Antibody Fv design against a Bacillota macrophage migration inhibitory factor family protein

The starting design was an antibody Fv that sat with both chains on its target, a macrophage migration inhibitory factor family protein from Bacillota.

Target sequence: MPQIIIKGMKKQDIKTISKGLVDELQQIIGCPRDYFTIEAVESAFILDGEEVAGTPFVQVNWFDRGQEVQDKAAMAIDECIRRVGYPQIDVFFLVLEESKYYENGKHY

Starting design: VH: QVQLVQSGAEVKKPGASVKVSCKASGYTSTFSDMHWVRQAPGQGLEWMGYISRYRGYKSYHQNFKDRVTMTRDTSISTAYMELSRLRSDDTAVYYCARPGPEDIWTPRMSIWGQGTTVTVSS VL: DIVMSQSPSSLSASVGDRVTITCKSSQSLTGEYAVYILLAWYQQKPGKSPKLLIYWADKLESGVPDRFSGSGSGTDFTLTISSLQPEDFATYYCQQQQYGYTFGQGTKLEIK

This is the structural model for those sequences.
């Protein structure tokens, strides 16, 4: 169940890409569609005391599927975001461990 | 190995509701996605929807979304499908199905219940 | 939305025959970066629950005889039984799992 957390993008742009992005990621990762959560996070970017425009900053929390799958997922995310007018995109992955992930008080 | 045991056959009149249960038994410590599939006499398989293991999200096929409710009780490893406003063409065998424990993150429907016959007659 | 069309609707064959069943989706099940093709095949005998045979288009489910095989990509998929056995006379269904969970209408395989 990949958790996709996006900062530095307009909420409407995230809504625009979300279906197509999940279409691609489902074929890359192999989870049911409902396992993909996308969170749009409002944030302020600060550079040397000033608020500046952010760029897309995408965090993917997931159970590891190896480098090849990770590379393909990163490319799909980059391409989908680029299509809606963002030329600079950062994507990174954080690997979850089942024994450290709790749902309703029980780990996986 | 996980086994799915469904509730017994039901006979209903048009306009009524039916609630079918599907209990997981064997060595299951983890609740899974639970799919519901029906088959009218002499007809093919028709996917109705599922309740996801992830946050209990529900996904219903358009043909049922106004009449079906899928729920679960994780304390007794049981999923439920309730179909309301029954019609004669809801007469079918209703199956539950899920992925196995080793494939729990996939859409693989490898484990099936025995089926529950629901007959809707006037 | 997505339609899964199987061909043929029914088929008569003899023990030992090679049988091919096709399934066509109204929409491609493979994208540029695809790793998994979310297409499954099931066998169902009268009065019994369906049995998973093939997942991810070409992967054999554990415990299924290797005379069964799956192939295909895009919109066109095939289930092959290399040498029919008496226990293989059943109805076969494909199912796409990418855009919902749509089954094909089924193919009935009968004794000739």
């Amino acid at each position: 169940m990949p958790q996709i957390i996006i900062k530095g993008m307009k909420k409407q742009d995230i809504k625009t890409i979300s279906k197509g992005l999940v279409d691609e990621l489902q074929q890359i990762i192999g989870c049911p569609r409902d396992y993909f959560t996308i969170e749009a996070v409002e944030s302020a970017f600060i550079l040397d005391g000033e608020e500046v425009a952010g760029t897309p900053f995408v965090q993917v929390n997931w159970f590891d599927r190896g480098q090849e799958v990770q590379d393909k997922a990163a490319m799909a995310i980059d391409e989908c975001i680029r299509r809606v007018g963002y030329p600079q995109i950062d994507v990174f992955f954080l690997v979850l461990e089942e024994s450290k992930y709790y749902e309703n008080g029980k780990h996986y | 190995q996980v086994q799915l045991v469904q509730s017994g056959a039901e006979v209903k009149k048009p306009g009524a509701s039916v609630k079918v249960s599907c209990k997981a038994s064997g060595y299951t410590s983890t609740f899974s996605d639970m799919h519901w599939v029906r088959q009218a006499p002499g007809q093919g398989l028709e996917w109705m929807g599922y309740i996801s293991r992830y946050r209990g999200y529900k996904s219903y096929h358009q043909n049922f979304k106004d009449r079906v409710t899928m729920t679960r009780d994780t304390s007794i490893s049981t999923a439920y499908m309730e179909l309301s406003r029954l019609r004669s063409d809801d007469t079918a065998v209703y199956y539950c199905a899920r992925p196995g424990p080793e494939d729990i993150w996939t859409p693989r429907m490898s484990i099936w219940g025995q089926g529950t016959t629901v007959t809707v007659s006037s | 939305d997505i339609v899964m069309s199987q061909s043929p609707s029914s088929l008569s064959a003899s023990v030992g025959d090679r049988v091919t069943i096709t399934c066509k989706s109204s929409q491609s099940l493979t994208g540029e970066y695809a790793v998994y093709i979310l297409l499954a095949w099931y066998q169902q005998k009268p009065g019994k629950s369906p049995k998973l045979l093939i997942y991810w288009a070409d992967k054999l489910e554990s415990g299924v005889p290797d005379r069964f095989s799956g192939s295909g990509s895009g919109t066109d998929f095939t289930l092959t039984i290399s040498s029919l056995q008496p226990e293989d006379f059943a109805t076969y269904y494909c199912q796409q799992q990418q855009y919902g969970y749509t089954f094909g209408q089924g193919t009935k395989l009968e004794i000739k």

All structures here were modelled, and every effect on binding was a computed judgement of the interface, not a measurement. Numbering is sequential along each chain. Antibody residues are marked heavy or light, and unmarked residues belong to the target.

Heavy CDR1 and CDR2 gathered around the target's Pro32, Asp34 and Tyr35, while heavy CDR3 reached Met1, Phe63 and Tyr108. Light CDR1 ran along a helix end, making several backbone hydrogen bonds with Gln27, and light CDR3 met Asp23, Gln26 and Gln27. Each step mutated the best design so far, called the template.

1. Light Gln98His replaced a glutamine that hydrogen-bonded to Gln27 and the backbone of Asp23. The prediction was essentially unchanged, and the template stayed. Histidine lay against Asp23 and Gln27 and bonded to Gln26, apparently trading one set of polar contacts for another of similar worth.

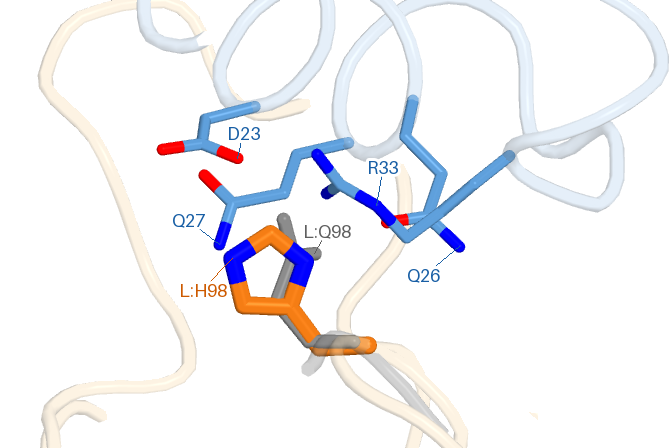
Light Gln98His near Asp23, Gln26 and Gln27, with the old side chain gray, the new one orange and target residues blue. Dashes in these pictures mark polar contacts in a single prediction; some don't hold up in repeat predictions, and the text doesn't count them.

2. Heavy Tyr50Trp enlarged a ring that rested on Pro32 and Asp34 and hydrogen-bonded to the latter. It ranked level with the template and was not kept. Tryptophan preserved those contacts and also reached Tyr35, suggesting that either aromatic hydrogen-bond donor could serve here.

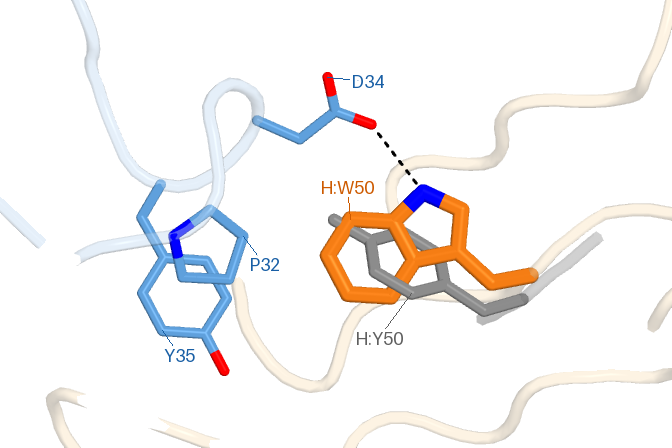
Heavy Tyr50Trp beside target Pro32, Asp34 and Tyr35.

3. Heavy Trp105Tyr/Ser110Ala was combined with light Gln98Phe. The tryptophan had touched Met1, Tyr35, Phe63 and Tyr108, the serine had no lasting target contact, and the glutamine bonded to Asp23 and Gln27. The combination came out ahead in the prediction and became the template. Heavy Tyr105 sat against Met1, Cys31, Phe63 and Arg65 and hydrogen-bonded to the Phe63 backbone. Light Phe98 covered Asp23, Gln26 and Gln27, while heavy Ala110 stayed out of the interface. Either new ring may have fitted better, but the mutations could not be credited separately.

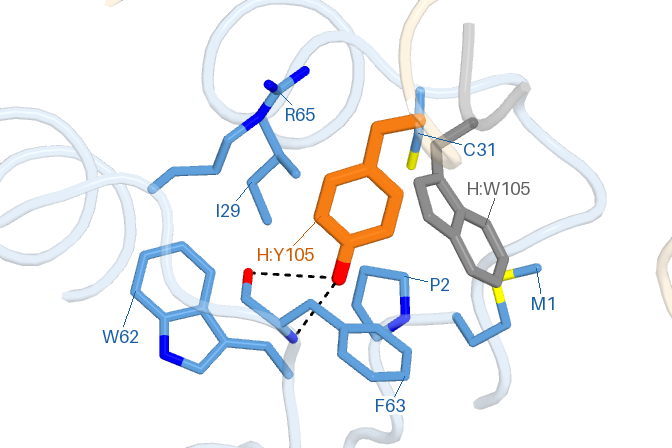
Heavy Trp105Tyr among target Met1, Cys31, Phe63 and Arg65.

4. Heavy Asp33Tyr changed an aspartate that both touched and hydrogen-bonded to Tyr35. The predicted loss was large. The new ring still met Tyr35 but made no hydrogen bond, and heavy Arg53 and heavy Tyr54 lost their packing against that residue. A short carboxylate is a good partner for a tyrosine hydroxyl, and the bulky replacement probably disturbed its neighbors as well.

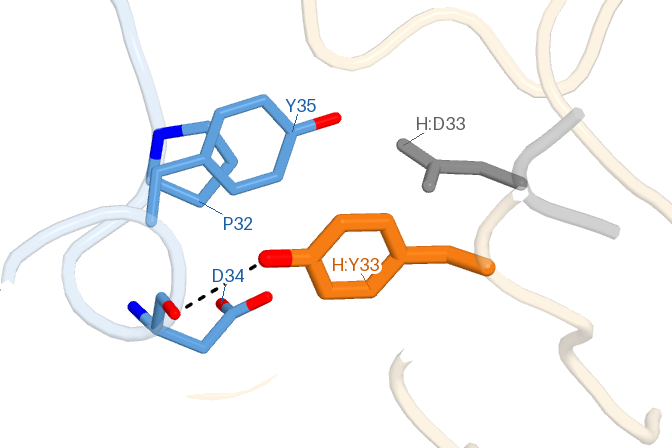
Heavy Asp33Tyr with target Pro32, Asp34 and Tyr35.

5. Heavy Ser52His came with light Ala34Tyr/Gln97Ser. The serine had only grazed Asp34 and Tyr35, the alanine lay loosely near Gln27, Ile28 and Lys72, and the glutamine's backbone bonded to Gln26. The calculation disfavored the set. Histidine met Asp34, tyrosine met Gln27 and the backbone bond survived, but heavy Tyr57 lost contact with Asp34 and heavy Tyr54 with Thr37. The new contacts may have displaced more useful ones, though no single mutation could be blamed.

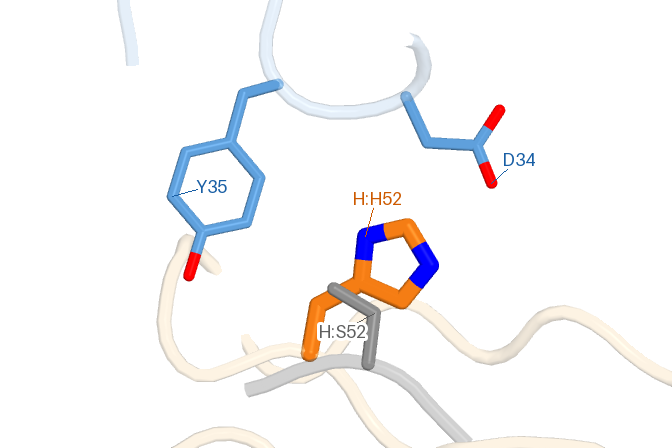
Heavy Ser52His next to target Asp34 and Tyr35.

6. Heavy Tyr105Arg and light Tyr33Glu/Phe98Thr exchanged three aromatic residues. The first had sat by Met1, Cys31, Phe63 and Arg65, the second on Ile28, Met75, Ala76 and Glu79, and the third on Asp23, Gln26 and Gln27. The design ranked worse. Arginine formed a salt bridge with Glu98 but lay near the like-charged Arg65, glutamate paired with Lys72, and threonine hardly reached the target. The salt bridges seemingly did not repay the lost ring packing.

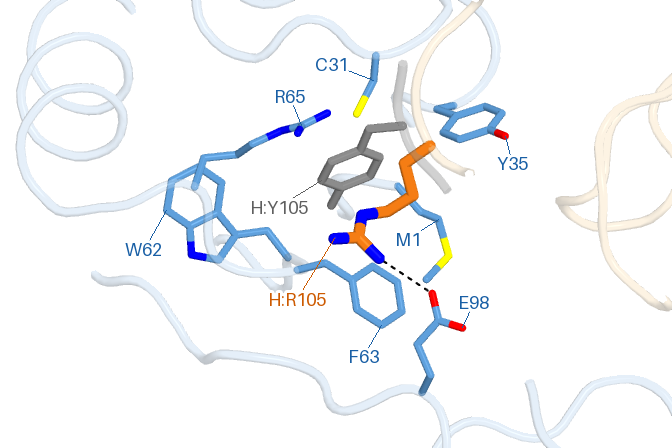
Heavy Tyr105Arg among target Tyr35, Phe63, Arg65 and Glu98.

7. This step joined heavy Ser52Asn to light Gly31Ile/Tyr36Leu. The serine had skimmed Asp34 and Tyr35, the glycine's backbone bonded to Gln27, and the tyrosine lay across Ile28, Ile29, Gly30 and Arg65. The predicted effect was negative. Asparagine reached Tyr35, and isoleucine touched Asp23, Glu24 and Gln27, but leucine kept only a backbone bond to Gln27. Losing the broad ring over the helix end was a plausible cause, although it was not tested alone.

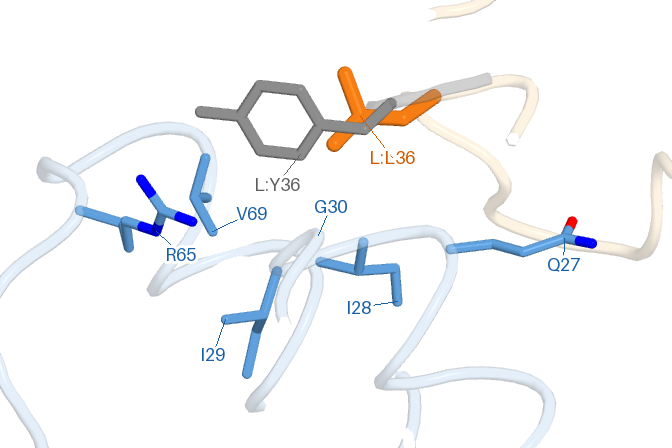
Light Tyr36Leu by target Gln27, Ile28, Ile29, Gly30 and Arg65.

8. Heavy Ser52Leu altered only that serine at the fringe of Asp34 and Tyr35. It was favored by the calculation and carried forward. Leucine packed against Pro32, Asp34 and Tyr35, likely filling spare room with a nonpolar side chain suited to the proline and tyrosine rings. Its neighbors also adjusted: heavy Arg53 left Met1 and Tyr35 for a salt bridge with Glu98, and heavy Tyr54 gained a hydrogen bond to Gln3.

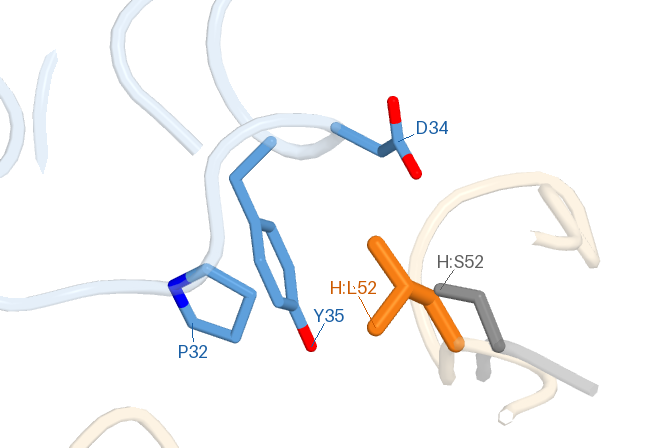
Heavy Ser52Leu beside target Pro32, Asp34 and Tyr35.

9. Heavy Leu52Ser/Tyr105Trp and light Phe98Gln restored three starting residues. In the template, the leucine covered Pro32, Asp34 and Tyr35, the tyrosine touched Tyr35 and Phe63 and bonded to Glu98, and the phenylalanine lay on Asp23, Gln26 and Gln27. The variant came out far behind in the prediction. Serine hydrogen-bonded to Asp34, and tryptophan and glutamine resumed their original contacts. Only heavy Ala110 still differed from the start, so the earlier gains apparently depended on the reverted positions as a group.

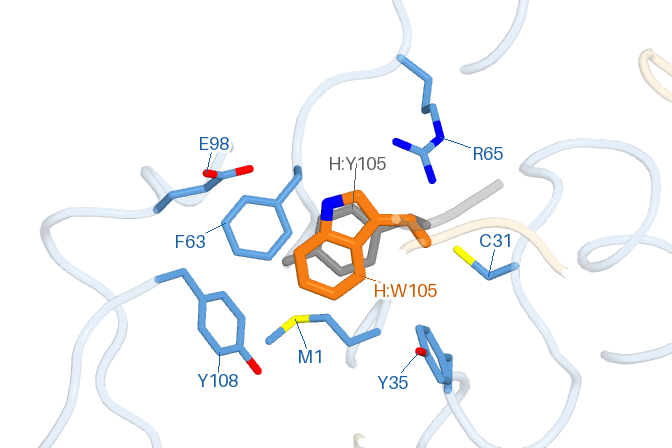
Heavy Tyr105Trp among target Met1, Tyr35, Phe63 and Tyr108.

10. Heavy Tyr54Arg was paired with light Leu38Val. The tyrosine had contacted Met1, Tyr35 and Thr37 and bonded to Gln3, while the leucine touched Gln26. The pair ranked worse. Arginine held on to Met1 and Tyr35 and bonded to the Tyr35 backbone but gave up Thr37 and Gln3, and the shorter valine fell out of contact. Either loss could have been responsible.

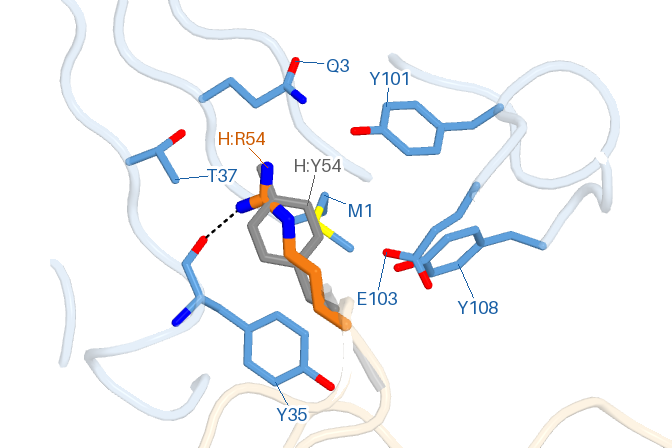
Heavy Tyr54Arg near target Met1, Gln3, Tyr35 and Thr37.

11. Light Tyr33Trp replaced a ring lying on Ile28, Met75, Ala76 and Glu79, with a hydrogen bond to the last. The predicted effect was neutral, so tyrosine stayed. Tryptophan covered the same three nonpolar residues and also bonded to Glu79, which suggested that its extra size added little.

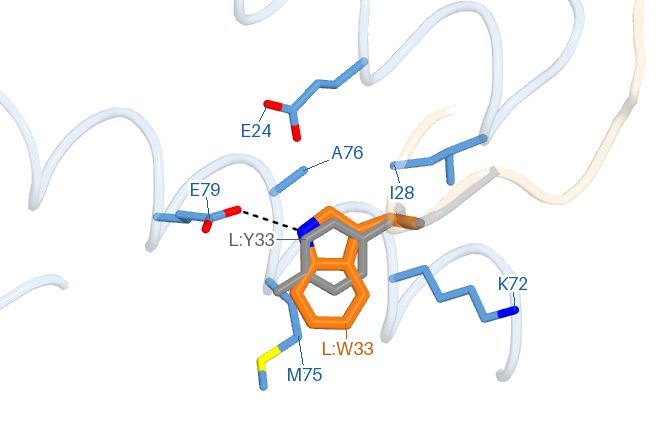
Light Tyr33Trp against target Ile28, Met75, Ala76 and Glu79.

12. Heavy Tyr105Phe removed the hydroxyl from a residue that touched Tyr35 and Phe63 and hydrogen-bonded to Glu98. The calculation had no clear preference, and the template was retained. Phenylalanine kept both ring contacts and added Tyr108. The bond to Glu98 thus seemed dispensable, or was offset by the new packing.

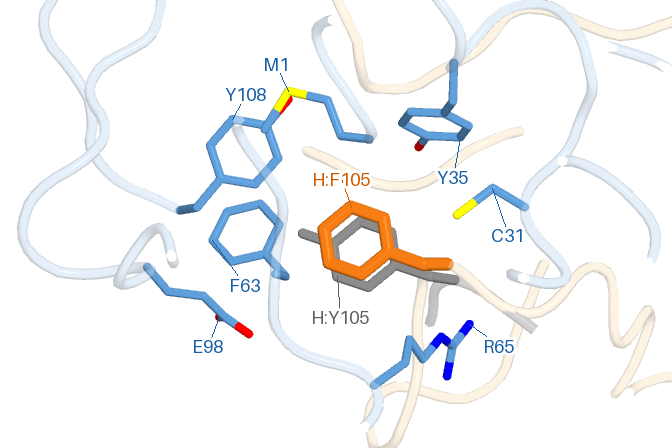
Heavy Tyr105Phe with target Tyr35, Phe63, Glu98 and Tyr108.

13. Heavy Thr106Asn and light Tyr101Ile changed one residue in each CDR3. The threonine had only brushed Gly30 and Arg65, and the tyrosine had just reached Pro32. The result was a large predicted loss. Asparagine remained marginally near Gly30 and isoleucine made no stable contact, so the direct contacts explained little. Elsewhere, heavy Tyr54, heavy Tyr57 and light Phe98 each lost a contact, hinting that one or both original residues helped position the loops.

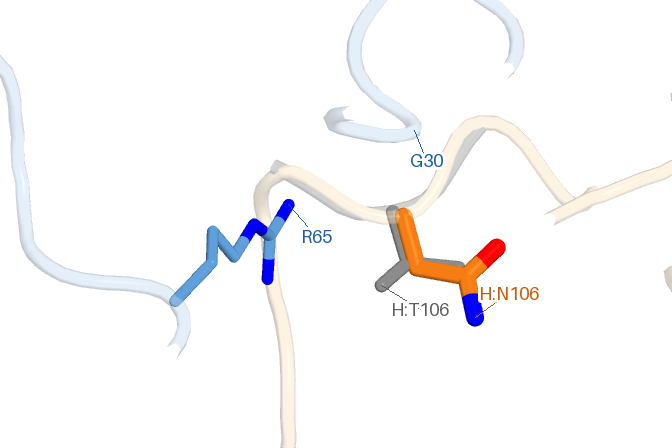
Heavy Thr106Asn near target Gly30 and Arg65.

14. Heavy Tyr54Val was made with light Val35Thr. The tyrosine had engaged Met1, Gln3, Tyr35 and Thr37, and the light-chain valine nestled against Ile28, Val69 and Lys72. The calculation strongly disfavored the pair. Heavy Val54 touched Met1, Tyr35, Tyr101 and Tyr108 but not Gln3 or Thr37. Light Thr35 hydrogen-bonded to Lys72 and the Ile28 backbone but left Val69. The cost may have come from removing the ring, from placing a hydroxyl in a largely nonpolar spot, or from both.

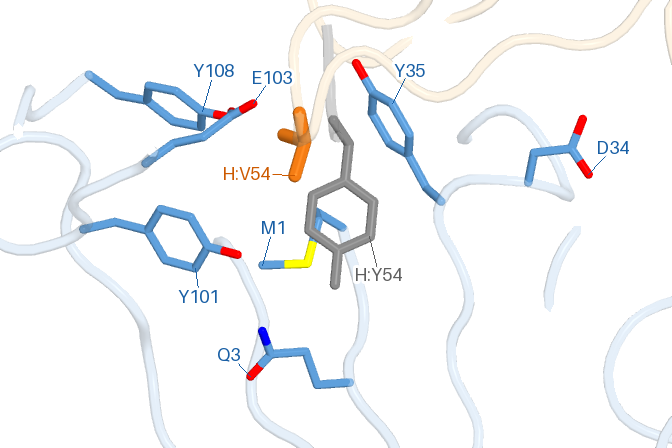
Heavy Tyr54Val among target Met1, Gln3, Tyr35, Tyr101 and Tyr108.

15. Heavy Arg53Lys accompanied light Glu32Lys. The arginine had paired with Glu98 and rested on Tyr108, while the glutamate sat near Glu79, another acid. The design ranked better and became the template. Light Lys32 formed a salt bridge with Glu79, whereas heavy Lys53 kept Tyr108 but lost the bridge to Glu98. Heavy Tyr105 also gained packing against Glu98 and Tyr108. Turning repulsion into attraction at Glu79 was the likeliest explanation, though neither mutation was tried alone.

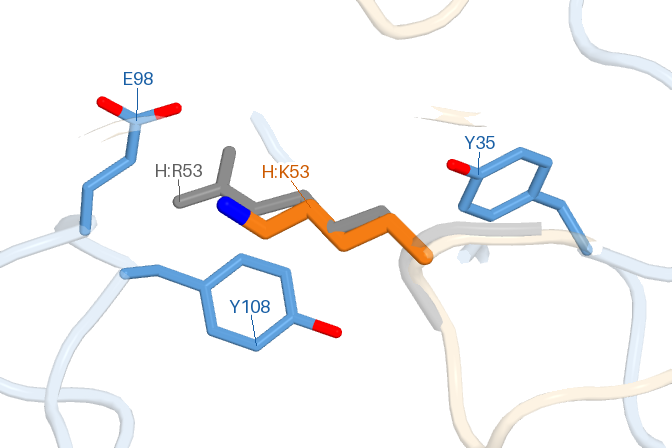
Heavy Arg53Lys beside target Tyr35, Glu98 and Tyr108.

The design from step 15 was the best overall. It carried heavy Ser52Leu/Arg53Lys/Trp105Tyr/Ser110Ala and light Glu32Lys/Gln98Phe, ranked far better than the start, and had a confidently predicted interface.

Final design: VH: QVQLVQSGAEVKKPGASVKVSCKASGYTSTFSDMHWVRQAPGQGLEWMGYILKYRGYKSYHQNFKDRVTMTRDTSISTAYMELSRLRSDDTAVYYCARPGPEDIYTPRMAIWGQGTTVTVSS VL: DIVMSQSPSSLSASVGDRVTITCKSSQSLTGKYAVYILLAWYQQKPGKSPKLLIYWADKLESGVPDRFSGSGSGTDFTLTISSLQPEDFATYYCQQQFYGYTFGQGTKLEIK

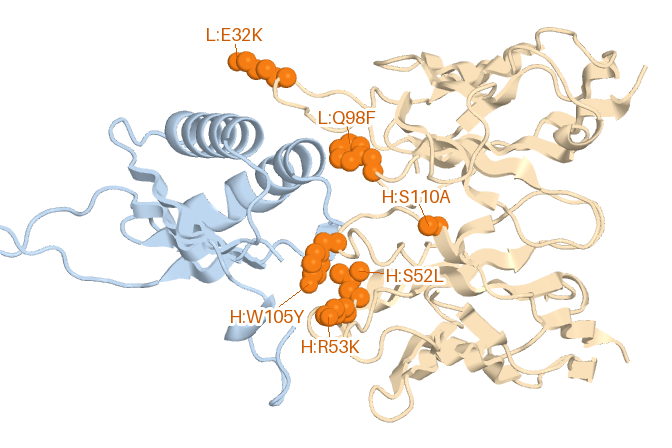
The final complex, with the target pale blue, the antibody pale orange and side chains that differ from the start as orange spheres.

Around the target's Pro32, Asp34 and Tyr35, the predictions favored a short hydrogen-bonding aspartate at heavy 33, a nonpolar leucine at heavy 52, and tyrosine or tryptophan at heavy 50. Near Phe63, tyrosine and phenylalanine served about equally at heavy 105. The patch formed by Ile28, Met75 and Ala76 accepted tyrosine or tryptophan at light 33. These preferences rested on single mutations and were the best supported.

Combined mutations suggested the rest. Favored designs kept tyrosine at heavy 54 and surrounded the light chain's backbone bonds to Gln26 and Gln27 with nonpolar or aromatic side chains: valine at light 35, tyrosine at light 36, leucine at light 38 and phenylalanine at light 98. The best also placed a positive charge at light 32, opposite Glu79. The calculations disfavored a bulky ring at heavy 33, combinations that exchanged interface rings for charged or smaller residues, and the joint replacement of heavy Thr106 and light Tyr101, even though those two scarcely met the target.